# A nanobody against Syd: recognition across helices and loops

The site considered here on protein Syd, from Sodalis, posed a problem of mixed chemistry. Nonpolar side chains from helices and strands lay among charged and polar groups, with acidic loops nearby. A nanobody had to cover the nonpolar surface while compensating the polar groups for the water it displaced.

All structures and binding outcomes described here were predictions from modeled complexes, not measurements.

Target sequence: MRENRDPAAALALADFTARYVEYWRQTTGGLPVSHGVSDIPSPCVVGGDGDAVYWQPRPAAPDQTLAGVERALALRLQPAAQAYYCSQYAGDMPAAFEGEPLELVQVWSESDFVRVQENLIGHLLMQQRLRQTPTLFIGTTASELTIISLCNLSGQVLREQVGGKRREVLAADLAGFLTRLAPRLPG

Starting nanobody: QVQLVESGGGMVQPGGSLRLSCAASGFTSILYYMSWVRRAPGKGPEWVSDINFYSVVIWYADSVKGRFTISRDNAKNTLYLQMNSLKPEDTALYYCARPKYYRSLTSAHWGQGTQVTVSS

Predicted starting complex, target first:
């Protein structure tokens, strides 16, 4: 079994997720709601009402790992990425960093984890072709090509343009970044 | 907001070719598959082809393999479907779709569709 955990990152993700769930309770009286997932089974599902799915975070499958991505690319990934994508299932979570909106990308289910891995592989291959330092996306923004990512070399959290050269350091590591996030409701 | 606008449909004889385009905007495309989905008269939706942002993962329905080619131009945020050797059974309204989750109809944003008619 590979020792590739970042326990600070895993704890920070769980803590943010708990703050997100509590924010929903405080502001709406209920659990987080996601739309467009009613036809996708997930351990997270608590209930539904039409297209609305009520959910809670759940531990990821014990054997969930990014080792397949690492083998496919002959590249060791940051332990924080393993913590981020392999510790829990959840819906995507709107948030803000220093007042700027973003959405944390989450794994909804075991079948959704396949999609996440495929997109990580594609992103990393593009960066190899462009001779860019590898990054691992963790969030989206309002801009179509601006993402939130984890630098695979330094472990820093970045705001960056996909395929571009501009990269802004947001935090020294993932745990620090997640600690500074504020929850938002969708929309 | 998410916008998907299809074009390139029309009438064509059997054996002919068409190239469909879908102009996309309003979302961070790196995380999403894009798809072509068609609805033939009197039938439900049929997934025709899928492609991820980096064109690393491509899927085709058995009925179109070898005849249709999906591609995307990420600089233009445009999805394409090259349709060759068209058959009457390819007649359908073709939609560009952006599902959040693979093959999820309920998570998808849809364009308005472009009609393809293959007839003698």
């Amino acid at each position: 079994m590979r020792e590739n955990r970042d326990p600070a990152a895993a704890l920070a993700l769980a803590d943010f997720t708990a703050r997100y769930v509590e924010y929903w309770r405080q502001t709406t009286g209920g659990l987080p709601v996601s739309h467009g997932v009613s036809d996708i089974p997930s351990p997270c599902v608590v209930g539904g009402d039409g297209d609305a799915v009520y959910w809670q975070p759940r531990p990821a499958a014990p054997d969930q790992t990014l080792a397949g991505v690492e083998r496919a690319l002959a590249l060791r990934l940051q332990p924080a990425a393993q913590a981020y994508y392999c510790s829990q299932y959840a819906g995507d979570m709107p948030a803000a960093f220093e007042g700027e909106p973003l959405e944390l990308v989450q794994v909804w289910s075991e079948s959704d984890f396949v999609r996440v891995q495929e997109n990580l592989i594609g992103h990393l291959l593009m960066q190899q072709r462009l001779r860019q330092t590898p990054t691992l996306f963790i969030g989206t923004t309002a801009s179509e090509l601006t993402i939130i990512s984890l630098c695979n070399l330094s472990g820093q959290v970045l705001r960056e343009q996909v395929g571009g050269k501009r990269r802004e350091v947001l935090a020294a590591d993932l745990a620090g970044f997640l600690t500074r996030l504020a929850p938002r409701l969708p929309g | 907001q998410v916008q998907l606008v299809e074009s390139g449909g029309g009438m064509v004889q059997p054996g002919g070719s068409l190239r469909l385009s879908c102009a996309a905007s309003g979302f961070t495309s790196i995380l999403y598959y894009m798809s072509w989905v068609r609805r033939a008269p009197g039938k439900g939706p049929e997934w025709v082809s899928d492609i991820n942002f980096y064109s690393v993962v491509i899927w085709y329905a058995d009925s179109v393999k070898g005849r249709f080619t999906i591609s995307r131009d990420n600089a233009k945020n445009t999805l394409y479907l090259q349709m060759n050797s068209l058959k009457p059974e390819d007649t359908a309204l073709y939609y560009c779709a952006r599902p959040k989750y693979y093959r999820s109809l309920t998570s998808a944003h849809w364009g308005q569709g472009t009609q393809v008619t293959v007839s003698s």

Residues were numbered sequentially along each chain, without an antibody numbering scheme. Every substitution was made in the binder, and each trial was compared with the template, the best design up to that point.

## The three binding loops

In trial 1, given K100N in CDR3, predicted binding to the target dropped. The lysine had formed a salt bridge with D92 in a target loop, and the variant could not be placed reliably on Syd. Asparagine, shorter and uncharged, probably could not replace that pairing. The starting design remained the template.

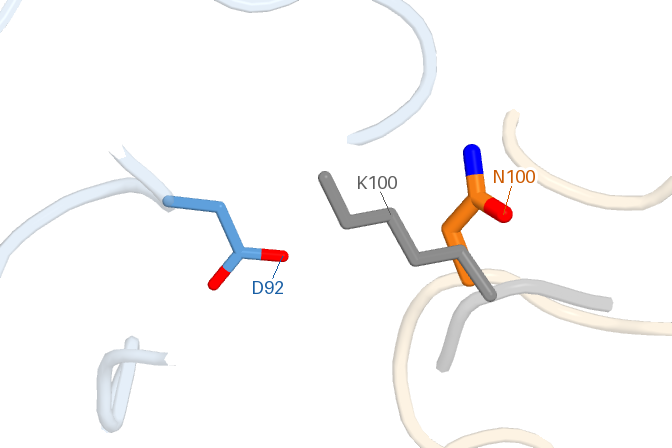
K100N beside target D92, with the old side chain in gray, the new one in orange and the target in blue. Dashes in these pictures mark polar contacts in a single prediction; the description keeps to bonds found in a majority of the models.

After T28K in CDR1 and F53W and V56T in CDR2, modeled binding improved greatly in trial 2. Binder T28 had rested against target T140 and E144 and hydrogen-bonded to the backbone of T141 and S143, whereas lysine only grazed that loop. The larger ring of W53 kept the contact with target V162, and T56 stayed against target G122 but left L125.

Elsewhere, binder Y54 gained packing against target N119 and framework N77 bonded to target E144, while binder I30 and L31 lost target H123 and T140, respectively. No single substitution could be credited, and all three entered the template.

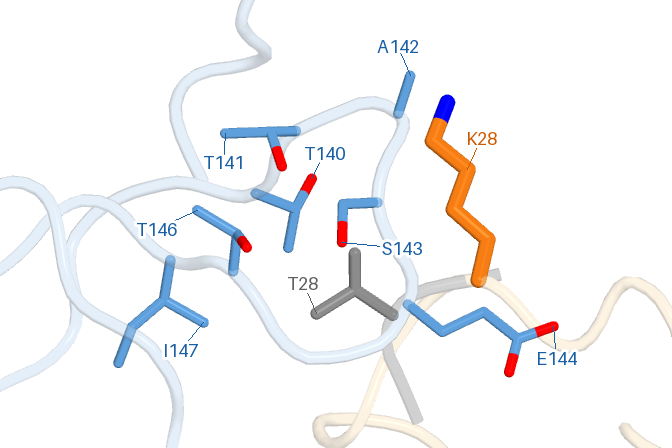
T28K beside the target segment from T140 to E144.

## CDR2 and the helical face, with neighboring loops

Trial 3 examined Y54F in CDR2, which sharply diminished predicted binding. Phenylalanine still lay against G122, H123 and M126 of the target helix, but lost the hydrogen bond to H123 and the packing against N119. Since the two side chains differ only by a hydroxyl, that group appeared to be an important polar anchor. Tyrosine was retained.

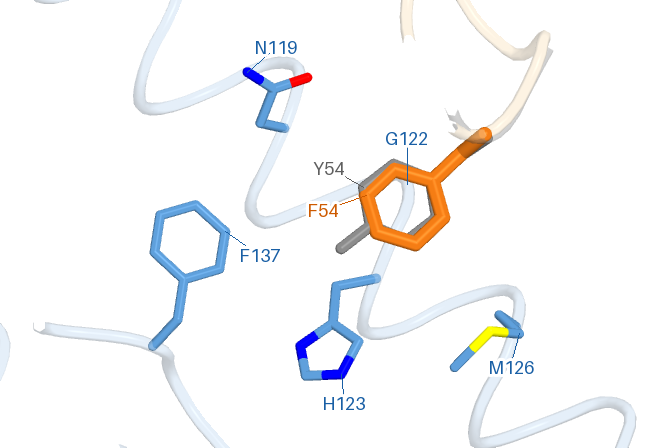
Y54F among target N119, G122, H123 and M126.

As a result of S29Y, Y54H and S107A, one in each binding loop, computed affinity decreased steeply in trial 4. No dependable complex emerged. The two serines had only brushed target T140 and G36, respectively. Histidine may have been too short to reproduce the tyrosine's hydrogen bond, but its effect could not be separated from the others, including the added bulk at binder position 29.

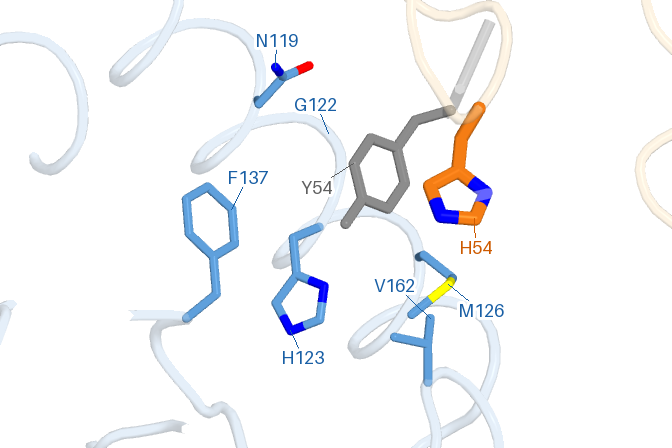
Y54H, laid onto the earlier design's pose, near target N119, G122, H123 and M126.

With V57Y in CDR2, expected binding got worse in trial 5. Either side chain packed against target E118, so the larger ring found no new partner. Binder N77 lost its bond to target E144, and binder Y101 exchanged target W108 for R115. CDR1 gained contacts with target T140 and T141, and these mixed changes gave no clear explanation. Valine stayed.

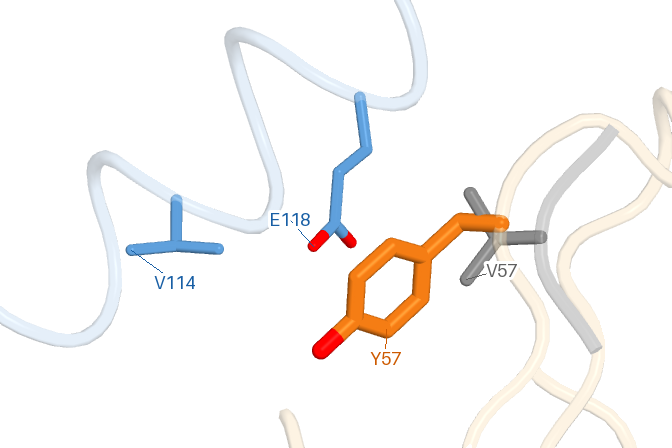
V57Y beside target V114 and E118.

Given Y54L, V57N and K100D in trial 6, predicted binding dropped heavily, and the model settled on no reliable arrangement. Leucine lacked the hydroxyl that had engaged target H123, and asparagine replaced a nonpolar contact with target E118. Aspartate put a negative charge where lysine had paired with target D92, plausibly turning attraction into repulsion. Any of these could have contributed.

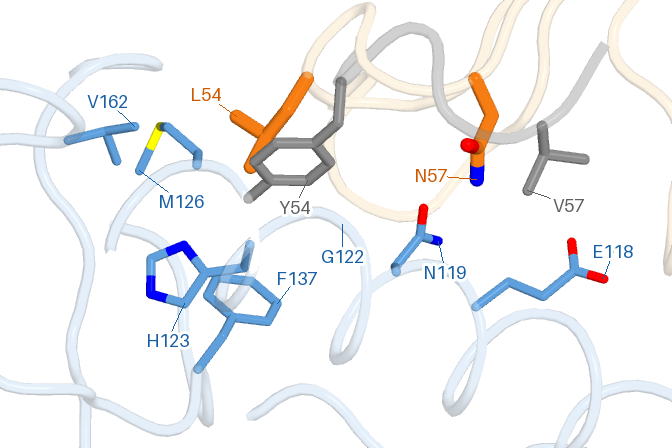
Y54L and V57N along target E118, N119, G122, H123 and M126.

## Contacts across the breadth of the site

Modeled binding deteriorated greatly in trial 7, after F27R and Y33H in CDR1 and Y101I in CDR3. In the template, the backbone of F27 had bonded to target E144, while Y33 had lain against target R115 and bonded to E118. Binder Y101 had nestled among target V37, I40, W108 and D112. Losing these large rings may have removed packing or disturbed the loops, but the variant's position was too uncertain to tell.

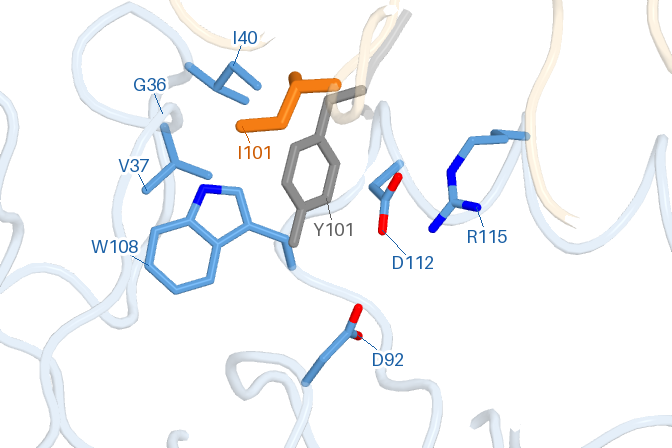
Y101I, laid onto the earlier design's pose, among target V37, I40, W108 and D112.

Trial 8 examined K28T, W53F and T106S, which together strongly diminished predicted binding. T28 recovered its bonds to the target backbone, and S106 in CDR3 kept hydrogen bonds to target G36 and D39. CDR2, however, loosened: F53 scarcely reached target V162, binder N52 and Y54 lost target N119, and binder T56 lost target G122. The smaller ring may have seated the loop less well, although it was not tested alone.

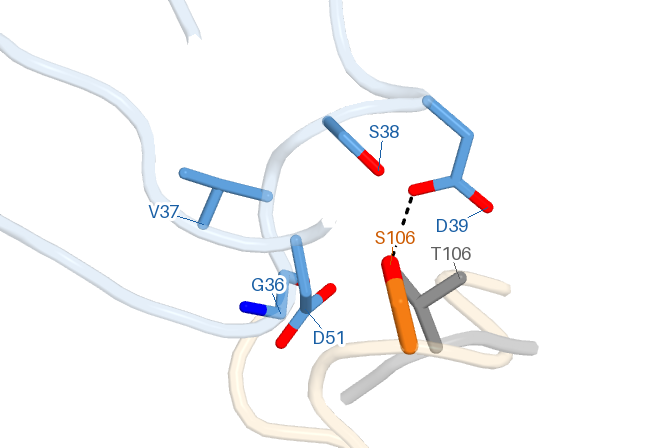
T106S beside target G36, V37, S38 and D39.

As a result of Y33T, Y54P and T56D, expected affinity decreased markedly in trial 9, with no trustworthy complex to inspect. Proline removed the ring and hydroxyl that had met target H123 and could have constrained the CDR2 backbone. Aspartate brought charge to a close contact with target G122, while threonine was probably too short to reach target E118. Their separate costs were unresolved.

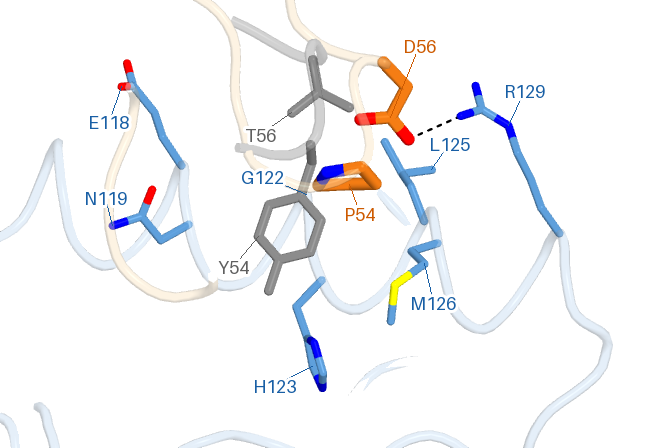
Y54P and T56D near target G122, H123, L125 and M126.

With S29L alone in trial 10, computed binding got much worse. This CDR1 serine had made only glancing contact with target T140, and the variant had no well-defined placement, so contacts did not explain the loss. Together with the earlier variant carrying S29Y, the result suggested that the loop had little room for bulk here.

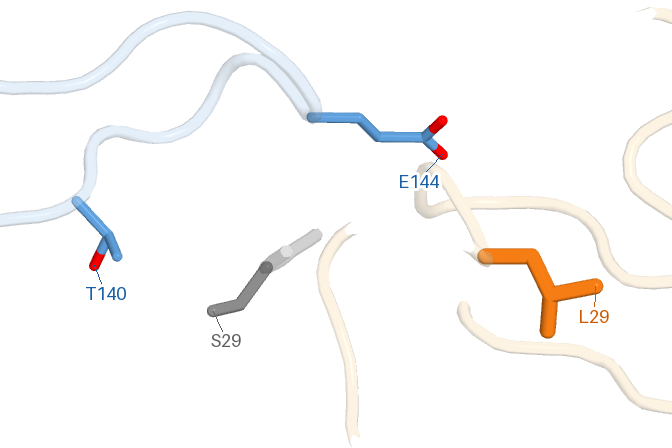
S29L, laid onto the earlier design's pose, near target T140 and E144.

Given I30Y, Y33R and Y101M in trial 11, predicted binding dropped sharply. Y30 kept target I147 but traded V162 for T140, R33 formed a salt bridge with target E118, and M101 lost target V37. Polar links also disappeared between binder N52, K100 and L105 and their respective target partners, N119, D92 and D39. The new charge pair apparently could not offset the wider disruption.

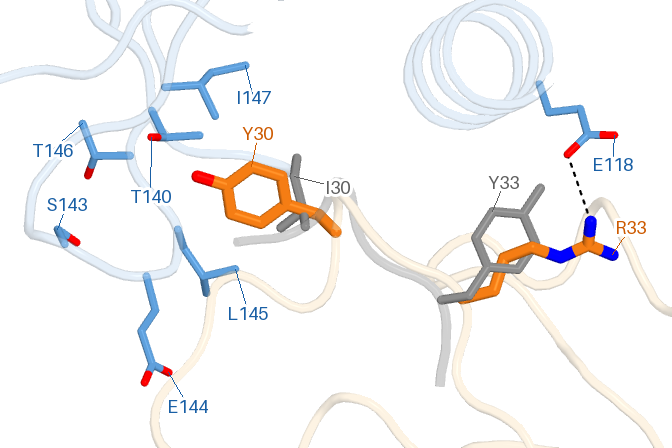
I30Y and Y33R with target E118, T140 and I147.

## The loop around target D39 and the aromatic contacts

After T106Q in CDR3, modeled binding remained comparable in trial 12. Threonine had hydrogen-bonded to target D39 and the backbone of G36. Glutamine packed against both and bonded to target S38 instead, suggesting that this loop accepted more than one polar arrangement. Added packing against target T140 and M126 brought no evident advantage, and the template kept threonine.

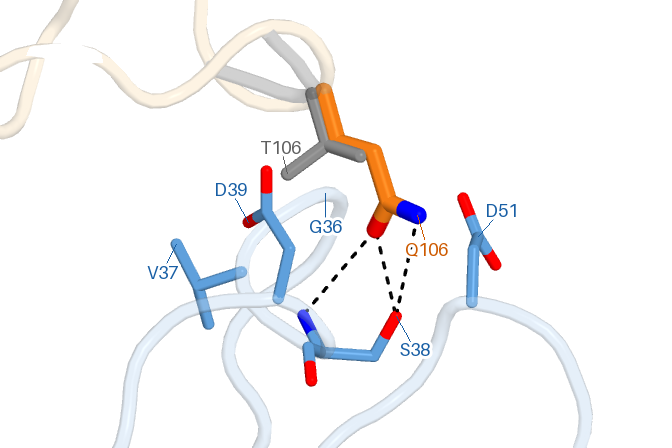
T106Q beside target G36, S38 and D39.

Trial 13 examined W53F, Y54F and T106S, a combination that diminished predicted binding. S106 still bonded to target D39, but F53 only skimmed target L145 and V162, and F54 kept its packing without the bond to target H123. As in trial 8, binder N52 lost its bond to target N119. The penalty was milder than for Y54F alone, so the effects did not seem simply additive.

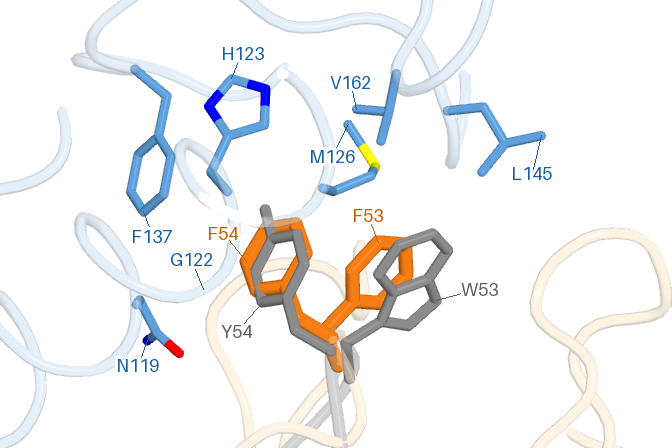
Y54F and W53F near target N119, H123, L145 and V162.

As a result of K28T, Y33S and L105I, computed affinity increased in trial 14. T28 again lay against target T140 and E144 and bonded to the backbone of T141. In CDR3, I105 preserved a main-chain bond to target D39. The small S33 made no lasting contact, but binder Y102 took over the former tyrosine's role, packing against target R115 and bonding to E118.

Serine may have made room for that exchange, though no substitution was isolated. Binder L31 regained target T140 but lost its bond to N119, and binder N77 and S104 lost contacts with target E144 and I40, respectively. This variant became the template.

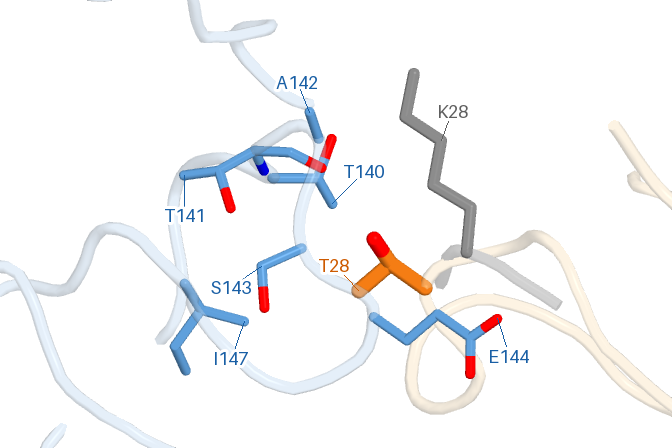
K28T beside target T140, T141, S143 and E144.

## Polar partners at target H123, D92 and E118

With Y54Q in CDR2, expected binding got far worse in trial 15, and no reliable binding geometry was found. Glutamine could offer hydrogen bonds but lacked the rigid ring that had covered the target helix. Read alongside Y54F, this implied that the position needed both ring and hydroxyl.

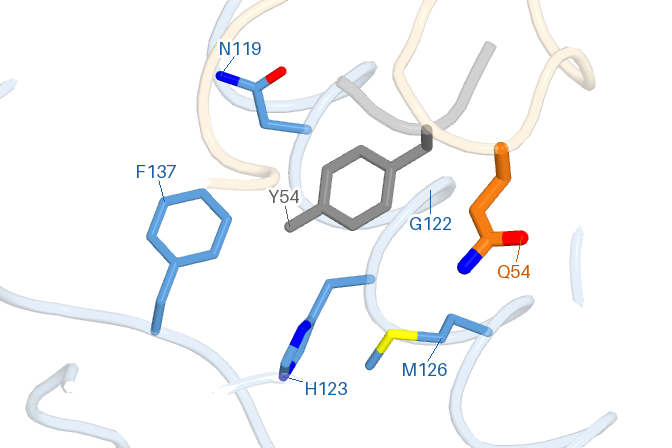
Y54Q among target N119, G122, H123 and M126.

Given K100W in CDR3, predicted binding dropped steeply in trial 16, leaving the complex poorly defined. Like asparagine, tryptophan could not form the salt bridge with target D92. Loss of charge was the likely common cause, perhaps compounded here by bulk.

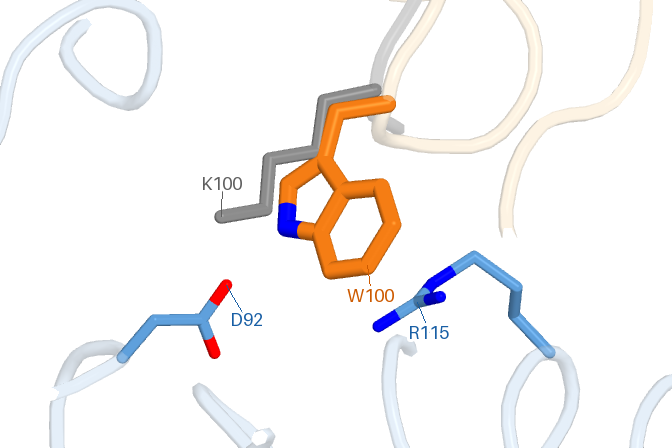
K100W near target D92 and R115.

After Y102R in CDR3, modeled binding improved in trial 17. Tyrosine had packed against target R115 and E118 and hydrogen-bonded to the latter. Arginine formed a salt bridge with that glutamate, and its positive charge probably suited the carboxylate better than a neutral hydroxyl had. Binder W53 also gained packing against target L145. The substitution was carried forward.

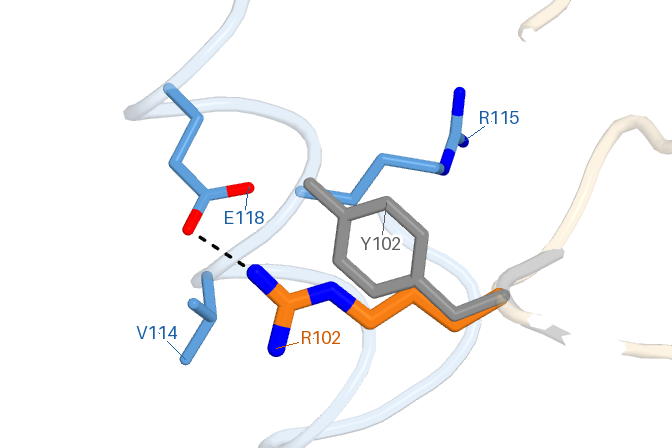
Y102R beside target V114, R115 and E118.

## The assembled interface

The design from trial 17 was the best overall, with predicted binding far better than at the start. It carried Y33S, F53W, V56T, Y102R and L105I, with position 28 returned to threonine.

Final nanobody: QVQLVESGGGMVQPGGSLRLSCAASGFTSILYSMSWVRRAPGKGPEWVSDINWYSTVIWYADSVKGRFTISRDNAKNTLYLQMNSLKPEDTALYYCARPKYRRSITSAHWGQGTQVTVSS

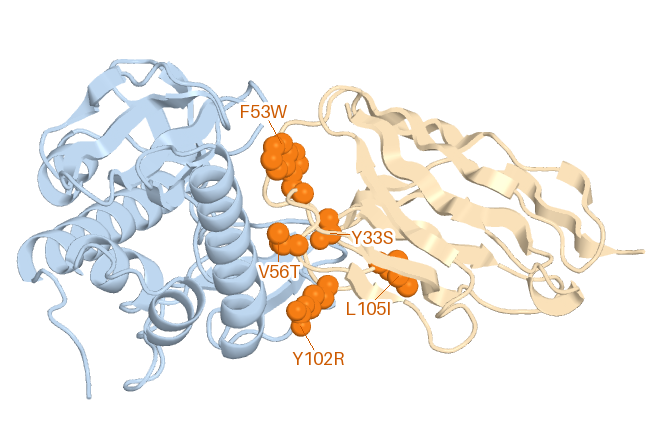
The whole final complex, with the target in pale blue, the binder in pale orange and the side chains that differ from the start as orange spheres.

The predictions favored a binder with tyrosine at position 54, its ring against the target helix and its hydroxyl engaging target H123. They also favored positive side chains in CDR3, with K100 facing target D92 and R102 facing target E118. Single substitutions supported each of these preferences.

Less direct evidence favored nonpolar packing from binder I30, L31 and W53 around target V105, F137, L145 and V162, and from binder Y101 against target V37 and I40. Binder N52 supplied a hydrogen bond to target N119, while binder residues 104 to 106 held target D39, with some latitude for a polar side chain at 106. The changes to avoid, on these predictions, were added bulk at binder positions 29 and 57, loss of the positive charge at 100, and removal of either the ring or the hydroxyl at 54.